Engineer: The binder covers a surface of strands and neighbouring helices on a pyridoxamine 5'-phosphate oxidase N-terminal domain-containing protein from unclassified Phycisphaerae.

The target is: MSRHFGGSAELESRTELTKRLKTFFDRQRLAVLSTQKRNRPYASLVAFAVTDDFKSFVFATPRTTRKYANIMASSRAALLIDNRSNRASDFRKAMAVTAVGTVRELRKSPRNRLIRLYTDKHSHLKDFVKSPTCAVMCLEAETLHIVDRFQHVIELHLDR

The starting 86-residue minibinder is: GKVRIRVYDVFKDEIKEEEFDFDELLKLVLDNFENGTFDFDDMMEIFELLKKYGFGDNIIQLDVEVEKDENGDTTVTITVIRPSSQ

Predicted structure:
Amino acid sequence: MSRHFGGSAELESRTELTKRLKTFFDRQRLAVLSTQKRNRPYASLVAFAVTDDFKSFVFATPRTTRKYANIMASSRAALLIDNRSNRASDFRKAMAVTAVGTVRELRKSPRNRLIRLYTDKHSHLKDFVKSPTCAVMCLEAETLHIVDRFQHVIELHLDR
Amino acid sequence: GKVRIRVYDVFKDEIKEEEFDFDELLKLVLDNFENGTFDFDDMMEIFELLKKYGFGDNIIQLDVEVEKDENGDTTVTITVIRPSSQ
Repeated sequence: MSRHFGGSAELESRTELTKRLKTFFDRQRLAVLSTQKRNRPYASLVAFAVTDDFKSFVFATPRTTRKYANIMASSRAALLIDNRSNRASDFRKAMAVTAVGTVRELRKSPRNRLIRLYTDKHSHLKDFVKSPTCAVMCLEAETLHIVDRFQHVIELHLDR
Repeated sequence: GKVRIRVYDVFKDEIKEEEFDFDELLKLVLDNFENGTFDFDDMMEIFELLKKYGFGDNIIQLDVEVEKDENGDTTVTITVIRPSSQ
């Protein structure tokens, strides 16, 4: 996919995009999770963590929530992370990222590296994660949709 | 239209639900419902409003649902998920 912004636009290399995404995800703590059941969409604000390859987005939910039931009925979901309204952010680095993919429940174990990734990022949620009512979930991302500072739309396809 | 707030205490596995005359929150949600989406800024604004009115000291998650009945009456259900530290 070719990216253009009139006049002064510069093409961003895959390496530059990867570095920018890594910095973005490291700085962002919250995402909007979109789930659905029978064409009824639900929105949830959740804490997330993501692997360095951008393929696995980890979040947690009580098993009694509508979002958990929606995922069990239809595993397709999306996570939106957005810093464009953050007053402290450099405007030139503003972007929004939507990760689209399939959600699976993780097996809870001290040895599960995805769970450790999540609790290392959100240490205040360690007791929540340990609770038997909590399911830890992973969105296995297939595509990232990126809107940057010049309204460029970038579609990044992730290999599995 | 009405606002129903559910407070889910994760560690006690308890839900308390009440309806509120919460016009500011109702307007906020309904304005965004008419646009057809709840984007990130909308969810953050709802979150901050809940904190302002005392629901928010330890919120870890927030769920928002909008339903219309056959008469066009709208119910906004907001679930506040928090670990209750007692």

Analyst: All structures and binding outcomes here come from prediction, not measurement. Each trial makes substitutions in the parent sequence, the best binder so far.

Engineer: Do tyrosine 8 to leucine, aspartate 41 to leucine, leucine 62 to glutamine and glutamate 65 to asparagine bind better or worse?

Analyst: Far worse, by prediction, with no reliable placement. In the parent, Tyr8 touches target Pro62, Asp41 hydrogen-bonds to target Ser85, Leu62 pairs backbones with target Leu45, and Glu65 salt-bridges target Arg66. Any could matter.

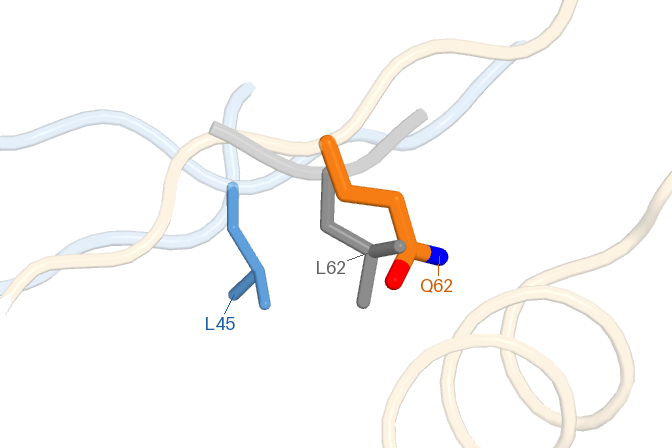
Leucine 62 to glutamine beside target Leu45, with the old side chain gray, the new orange and the target blue. In every panel, a dashed line is a polar contact in that particular model; the discussion ignores those that don't recur across predictions.

Engineer: Would ordering tyrosine 8 to lysine, glutamate 67 to methionine and isoleucine 81 to threonine give me a better binder?

Analyst: No, a far worse one is predicted, its position uncertain. Tyr8 and Ile81 both rest on target Pro62, which polar replacements may cover poorly. Glu67 only grazes target Tyr42.

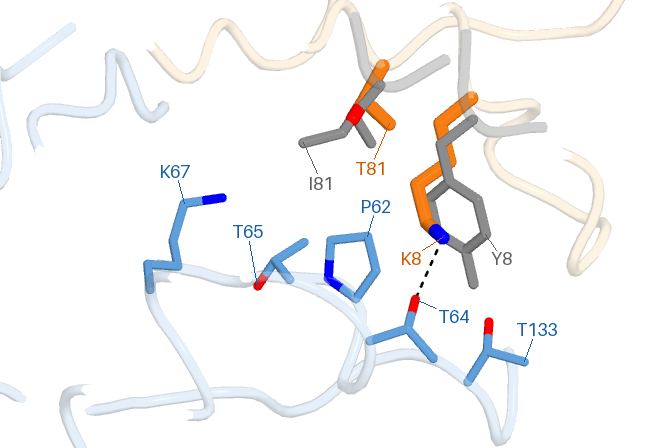
Tyrosine 8 to lysine and isoleucine 81 to threonine near target Pro62 and Thr64.

Engineer: Phenylalanine 20 to valine, phenylalanine 38 to proline and proline 83 to leucine: keep or toss?

Analyst: Keep; predicted binding improves, making this the parent sequence. Position 20 stays off the target, Pro38 preserves contact with target Ala43, and loop residue Leu83 newly reaches target Phe128. That hydrophobic contact may help, though binder Tyr8 loses its hydrogen bond to target Thr64.

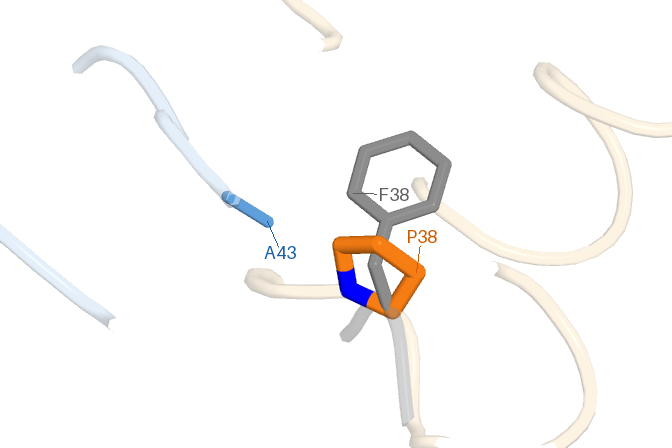
Phenylalanine 38 to proline beside target Ala43.

Engineer: How do leucine 62 to asparagine and aspartate 63 to proline compare?

Analyst: Far worse in the model, which finds no convincing complex. Both sit in the binder's third strand, where Asp63 bonds to target Ser44 and Lys67. Proline cannot do that, and probably distorts the strand pairing.

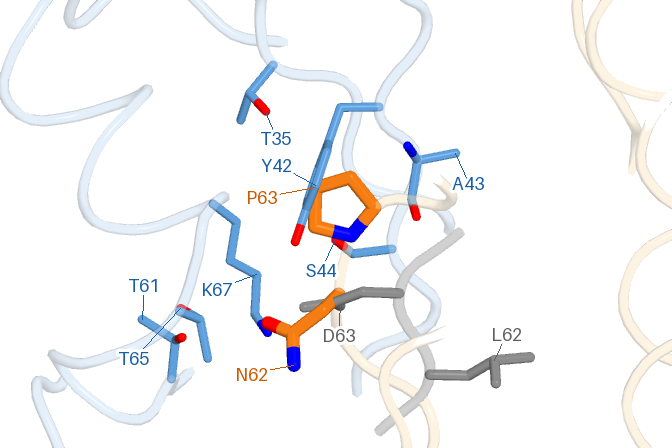
Leucine 62 to asparagine and aspartate 63 to proline, overlaid on the earlier pose near target Ser44 and Lys67.

Engineer: Should I order phenylalanine 33 to leucine, aspartate 41 to arginine, valine 66 to isoleucine and glutamate 67 to arginine?

Analyst: Yes, the predicted binder is better and becomes the parent. Arg41 removes a negative charge near target Asp82, and binder Phe40 gains target Leu80, perhaps outweighing the lost Ser85 bond and Arg67 trading a salt bridge with target Arg40 for repulsion. Positions 33 and 66 lose faint contacts with target Pro41.

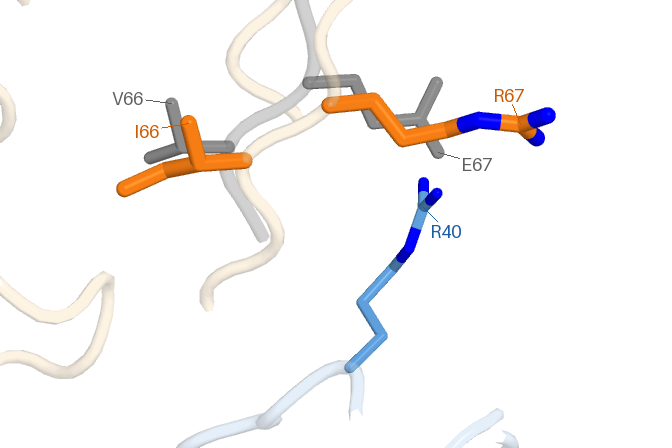
Glutamate 67 to arginine and valine 66 to isoleucine, with target Arg40.

Engineer: Keep or toss tyrosine 8 to asparagine, aspartate 63 to serine, threonine 79 to methionine and leucine 83 to tryptophan?

Analyst: Toss; predicted binding falls sharply and the placement is unreliable. Serine cannot reproduce Asp63's salt bridge to target Lys67, but the residues touching target Pro62 and Phe128 change too. Thr79 has no stable contact to lose.

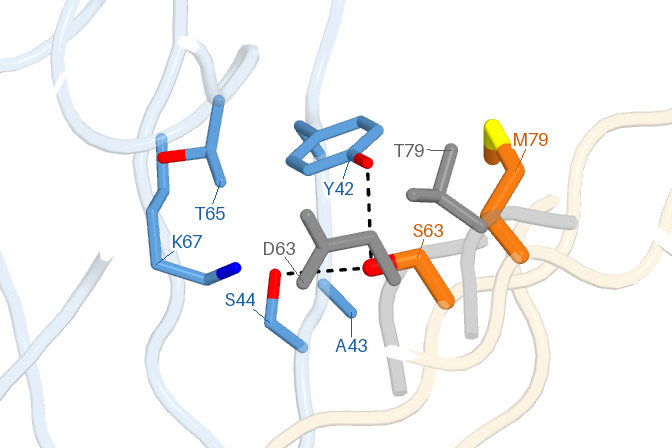
Aspartate 63 to serine and threonine 79 to methionine near target Tyr42, Ser44 and Lys67.

Engineer: Better or worse with phenylalanine 40 to leucine, methionine 43 to leucine, methionine 44 to asparagine and leucine 62 to alanine?

Analyst: Much worse, with no dependable predicted complex. The first three, on the binder's second helix, cover target Leu30, Val32 and Leu45. Smaller or polar replacements probably fit that greasy patch badly, and position 62 shrinks alongside them.

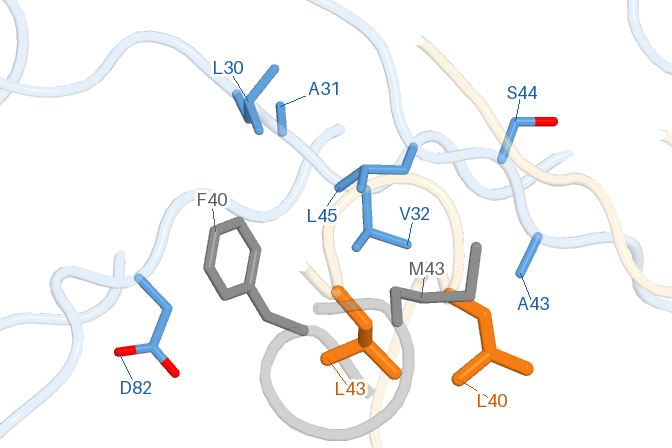
Phenylalanine 40 and methionine 43 to leucine, overlaid on the earlier pose near target Leu30, Val32 and Leu45.

Engineer: Would isoleucine 15 to phenylalanine with glutamate 34 to glycine buy me a better binder?

Analyst: No, an equivalent one is predicted, so the parent stays. Phe15 gains target Thr64 while binder Phe11 loses target Phe128, possibly cancelling out. Position 34 remains off the interface.

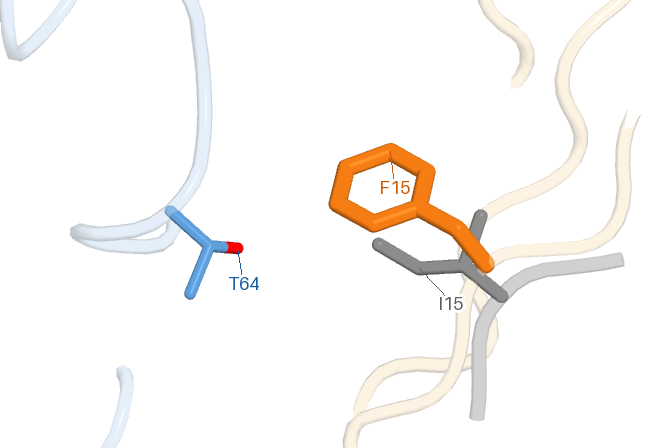
Isoleucine 15 to phenylalanine beside target Thr64.

Engineer: Aspartate 39 to lysine, phenylalanine 40 to leucine and leucine 62 to proline: keep or toss?

Analyst: Toss; modelled binding is far worse, without a settled position. Proline lacks the amide hydrogen for pairing with target Leu45, a plausible cause. Phe40's ring also leaves the hydrophobic patch, whereas Asp39 merely brushes target Val32.

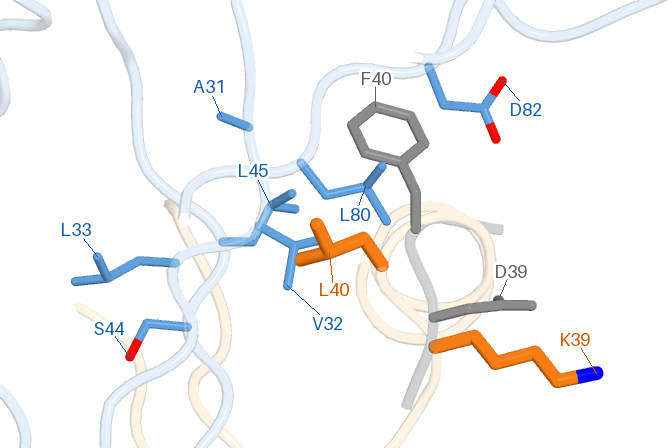
Aspartate 39 to lysine and phenylalanine 40 to leucine, overlaid on the earlier pose near target Val32 and Leu80.

Engineer: How do leucine 30 to glutamate, methionine 44 to glutamate, asparagine 58 to aspartate and glutamine 61 to asparagine fare?

Analyst: Far worse by prediction, with docking uncertain. Glu44 brings charge where methionine meets target Leu30 and Leu45. The shorter Asn61 may miss Gln61's hydrogen bonds to target Lys67 and the Ala60 backbone. Binder positions 30 and 58 have no lasting contacts in the parent.

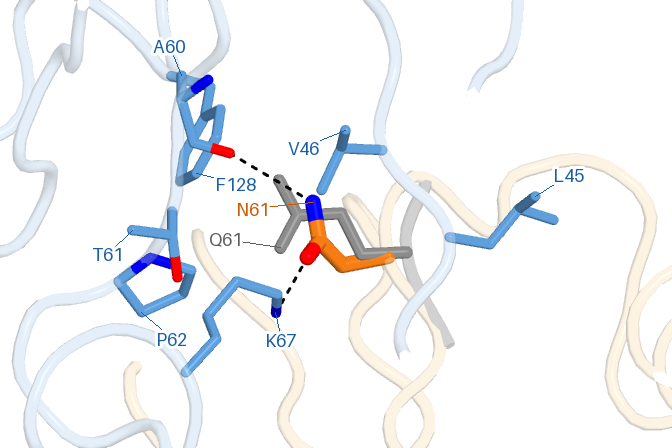
Glutamine 61 to asparagine near target Val46, Ala60 and Lys67.

Engineer: Is isoleucine 60 to histidine with valine 64 to isoleucine worth ordering?

Analyst: No, predicted binding is worse. His60 still meets target Leu125 and Phe128, and Ile64 keeps the backbone bond to target Ala43. The contacts don't explain the drop, though polar histidine may suit those hydrophobic partners less.

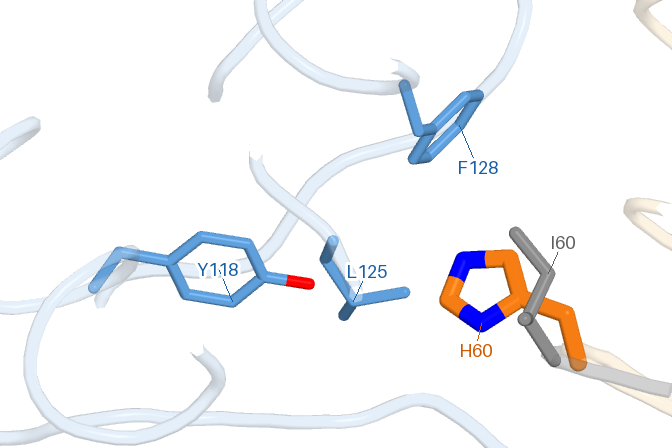
Isoleucine 60 to histidine near target Leu125 and Phe128.

Engineer: Keep or toss methionine 43 to leucine, isoleucine 60 to valine, glutamine 61 to threonine and aspartate 63 to phenylalanine?

Analyst: Toss; the prediction is far worse and offers no trustworthy placement. Both of the strand's partners for target Lys67 disappear, while side chains shorten at two hydrophobic contacts, so the blame cannot be divided.

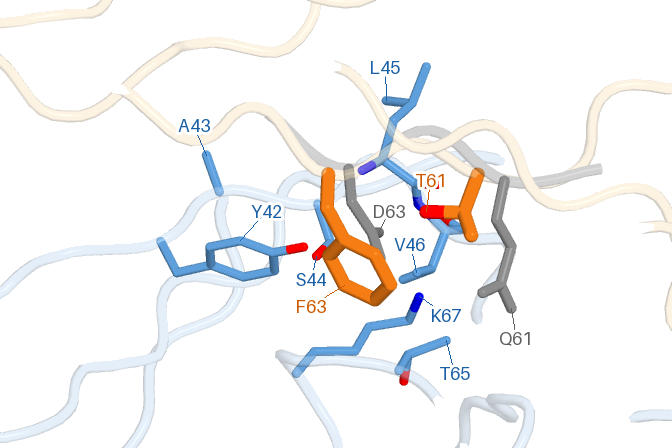
Aspartate 63 to phenylalanine and glutamine 61 to threonine, overlaid on the earlier pose near target Ser44, Val46 and Lys67.

Engineer: Do tyrosine 8 to arginine, aspartate 13 to asparagine, asparagine 35 to glutamine and aspartate 63 to leucine help or hurt?

Analyst: They hurt predicted binding greatly, leaving the arrangement unclear. Leucine cannot make Asp63's bonds to target Tyr42, Ser44 and Lys67, and arginine replaces the ring on target Pro62. Asp13 and Asn35 have no steady contacts to lose.

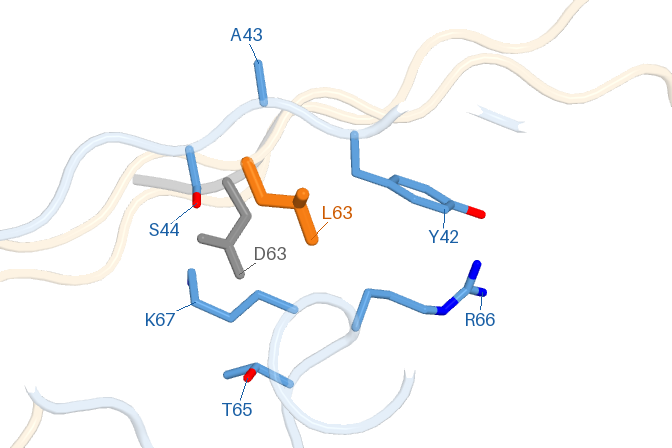
Aspartate 63 to leucine near target Tyr42, Ser44 and Lys67.

Engineer: Would ordering proline 38 to alanine, glutamate 65 to serine and arginine 67 to asparagine improve things?

Analyst: No, the expected binder is far worse. Ala38 loses light contacts with target Val32 and Ala43, Ser65 still touches target Tyr42, and Asn67 removes repulsion with target Arg40. These modest changes don't account for so large a fall.

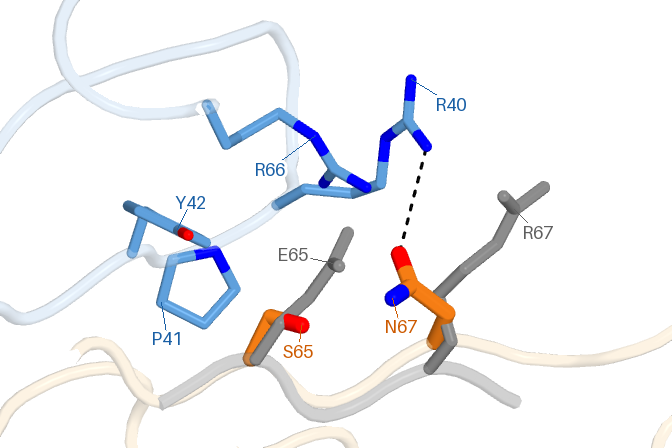
Glutamate 65 to serine and arginine 67 to asparagine near target Arg40, Tyr42 and Arg66.

Engineer: Asparagine 35 to histidine, phenylalanine 40 to leucine and methionine 44 to alanine: keep or toss?

Analyst: Toss; predicted binding worsens. Leu40 no longer reaches target Leu80, Ala44 loses target Leu30 and Leu45, and His35 stays clear. Thinner hydrophobic coverage probably outweighs a new salt bridge from binder Asp39 to target Arg84.

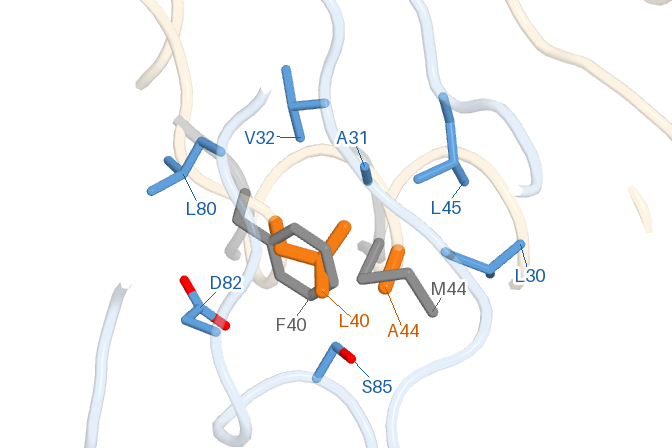
Phenylalanine 40 to leucine and methionine 44 to alanine near target Leu30, Leu45 and Leu80.

Engineer: Better or worse with aspartate 23 to glutamate and aspartate 42 to alanine?

Analyst: Better, by prediction, so both carry forward. Neither helical position contacts the target steadily, so the effect is presumably indirect, perhaps through helix stability. Binder Asp13, Thr37 and Phe47 gain target Thr133, Tyr42 and Leu30 respectively, while Phe40 loses Leu30.

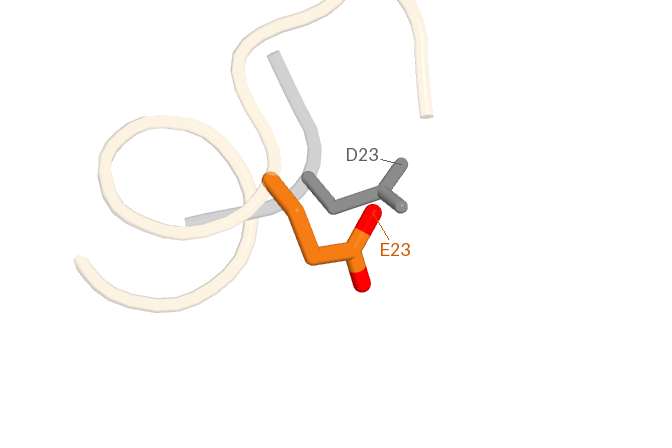
Aspartate 23 to glutamate, with no target residue close enough to draw.

Engineer: Which design comes out best?

Analyst: That last one, combining the third, fifth and sixteenth trials. Its predicted binding is far better than the start's, with a confidently modelled interface.

Its sequence is: GKVRIRVYDVFKDEIKEEEVDFEELLKLVLDNLENGTPDFRAMMEIFELLKKYGFGDNIIQLDVEIRKDENGDTTVTITVIRLSSQ

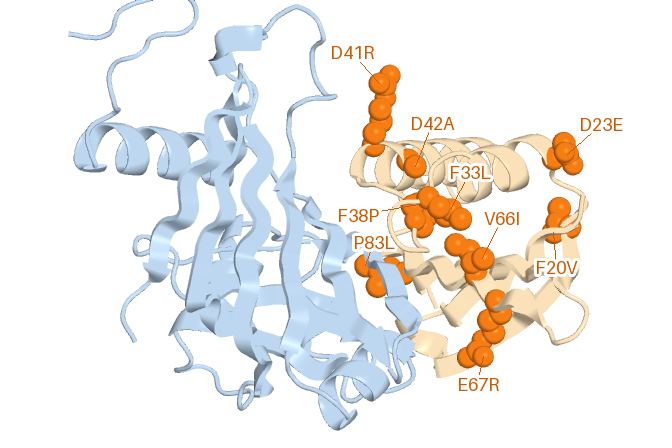
The final complex, with the target pale blue, the binder pale orange and side chains differing from the start as orange spheres.

Engineer: What does this target want from a binder?

Analyst: The predictions favor a strand pairing through binder Leu62 and Val64 with target Leu45 and Ala43, with polar Gln61 and acidic Asp63 engaging target Lys67. They favor bulky hydrophobic side chains at binder 40, 43, 44 and 47 over target Leu30, Val32, Leu45 and Leu80, Tyr8 and Ile81 on target Pro62, and Ile60 and Leu83 against target Phe128.

They argue against proline in the pairing strand, shrinking or charging the hydrophobic helix face, replacing Tyr8 or Asp63, and possibly an acid near target Asp82. Because substitutions come in groups, each single-position preference remains an inference.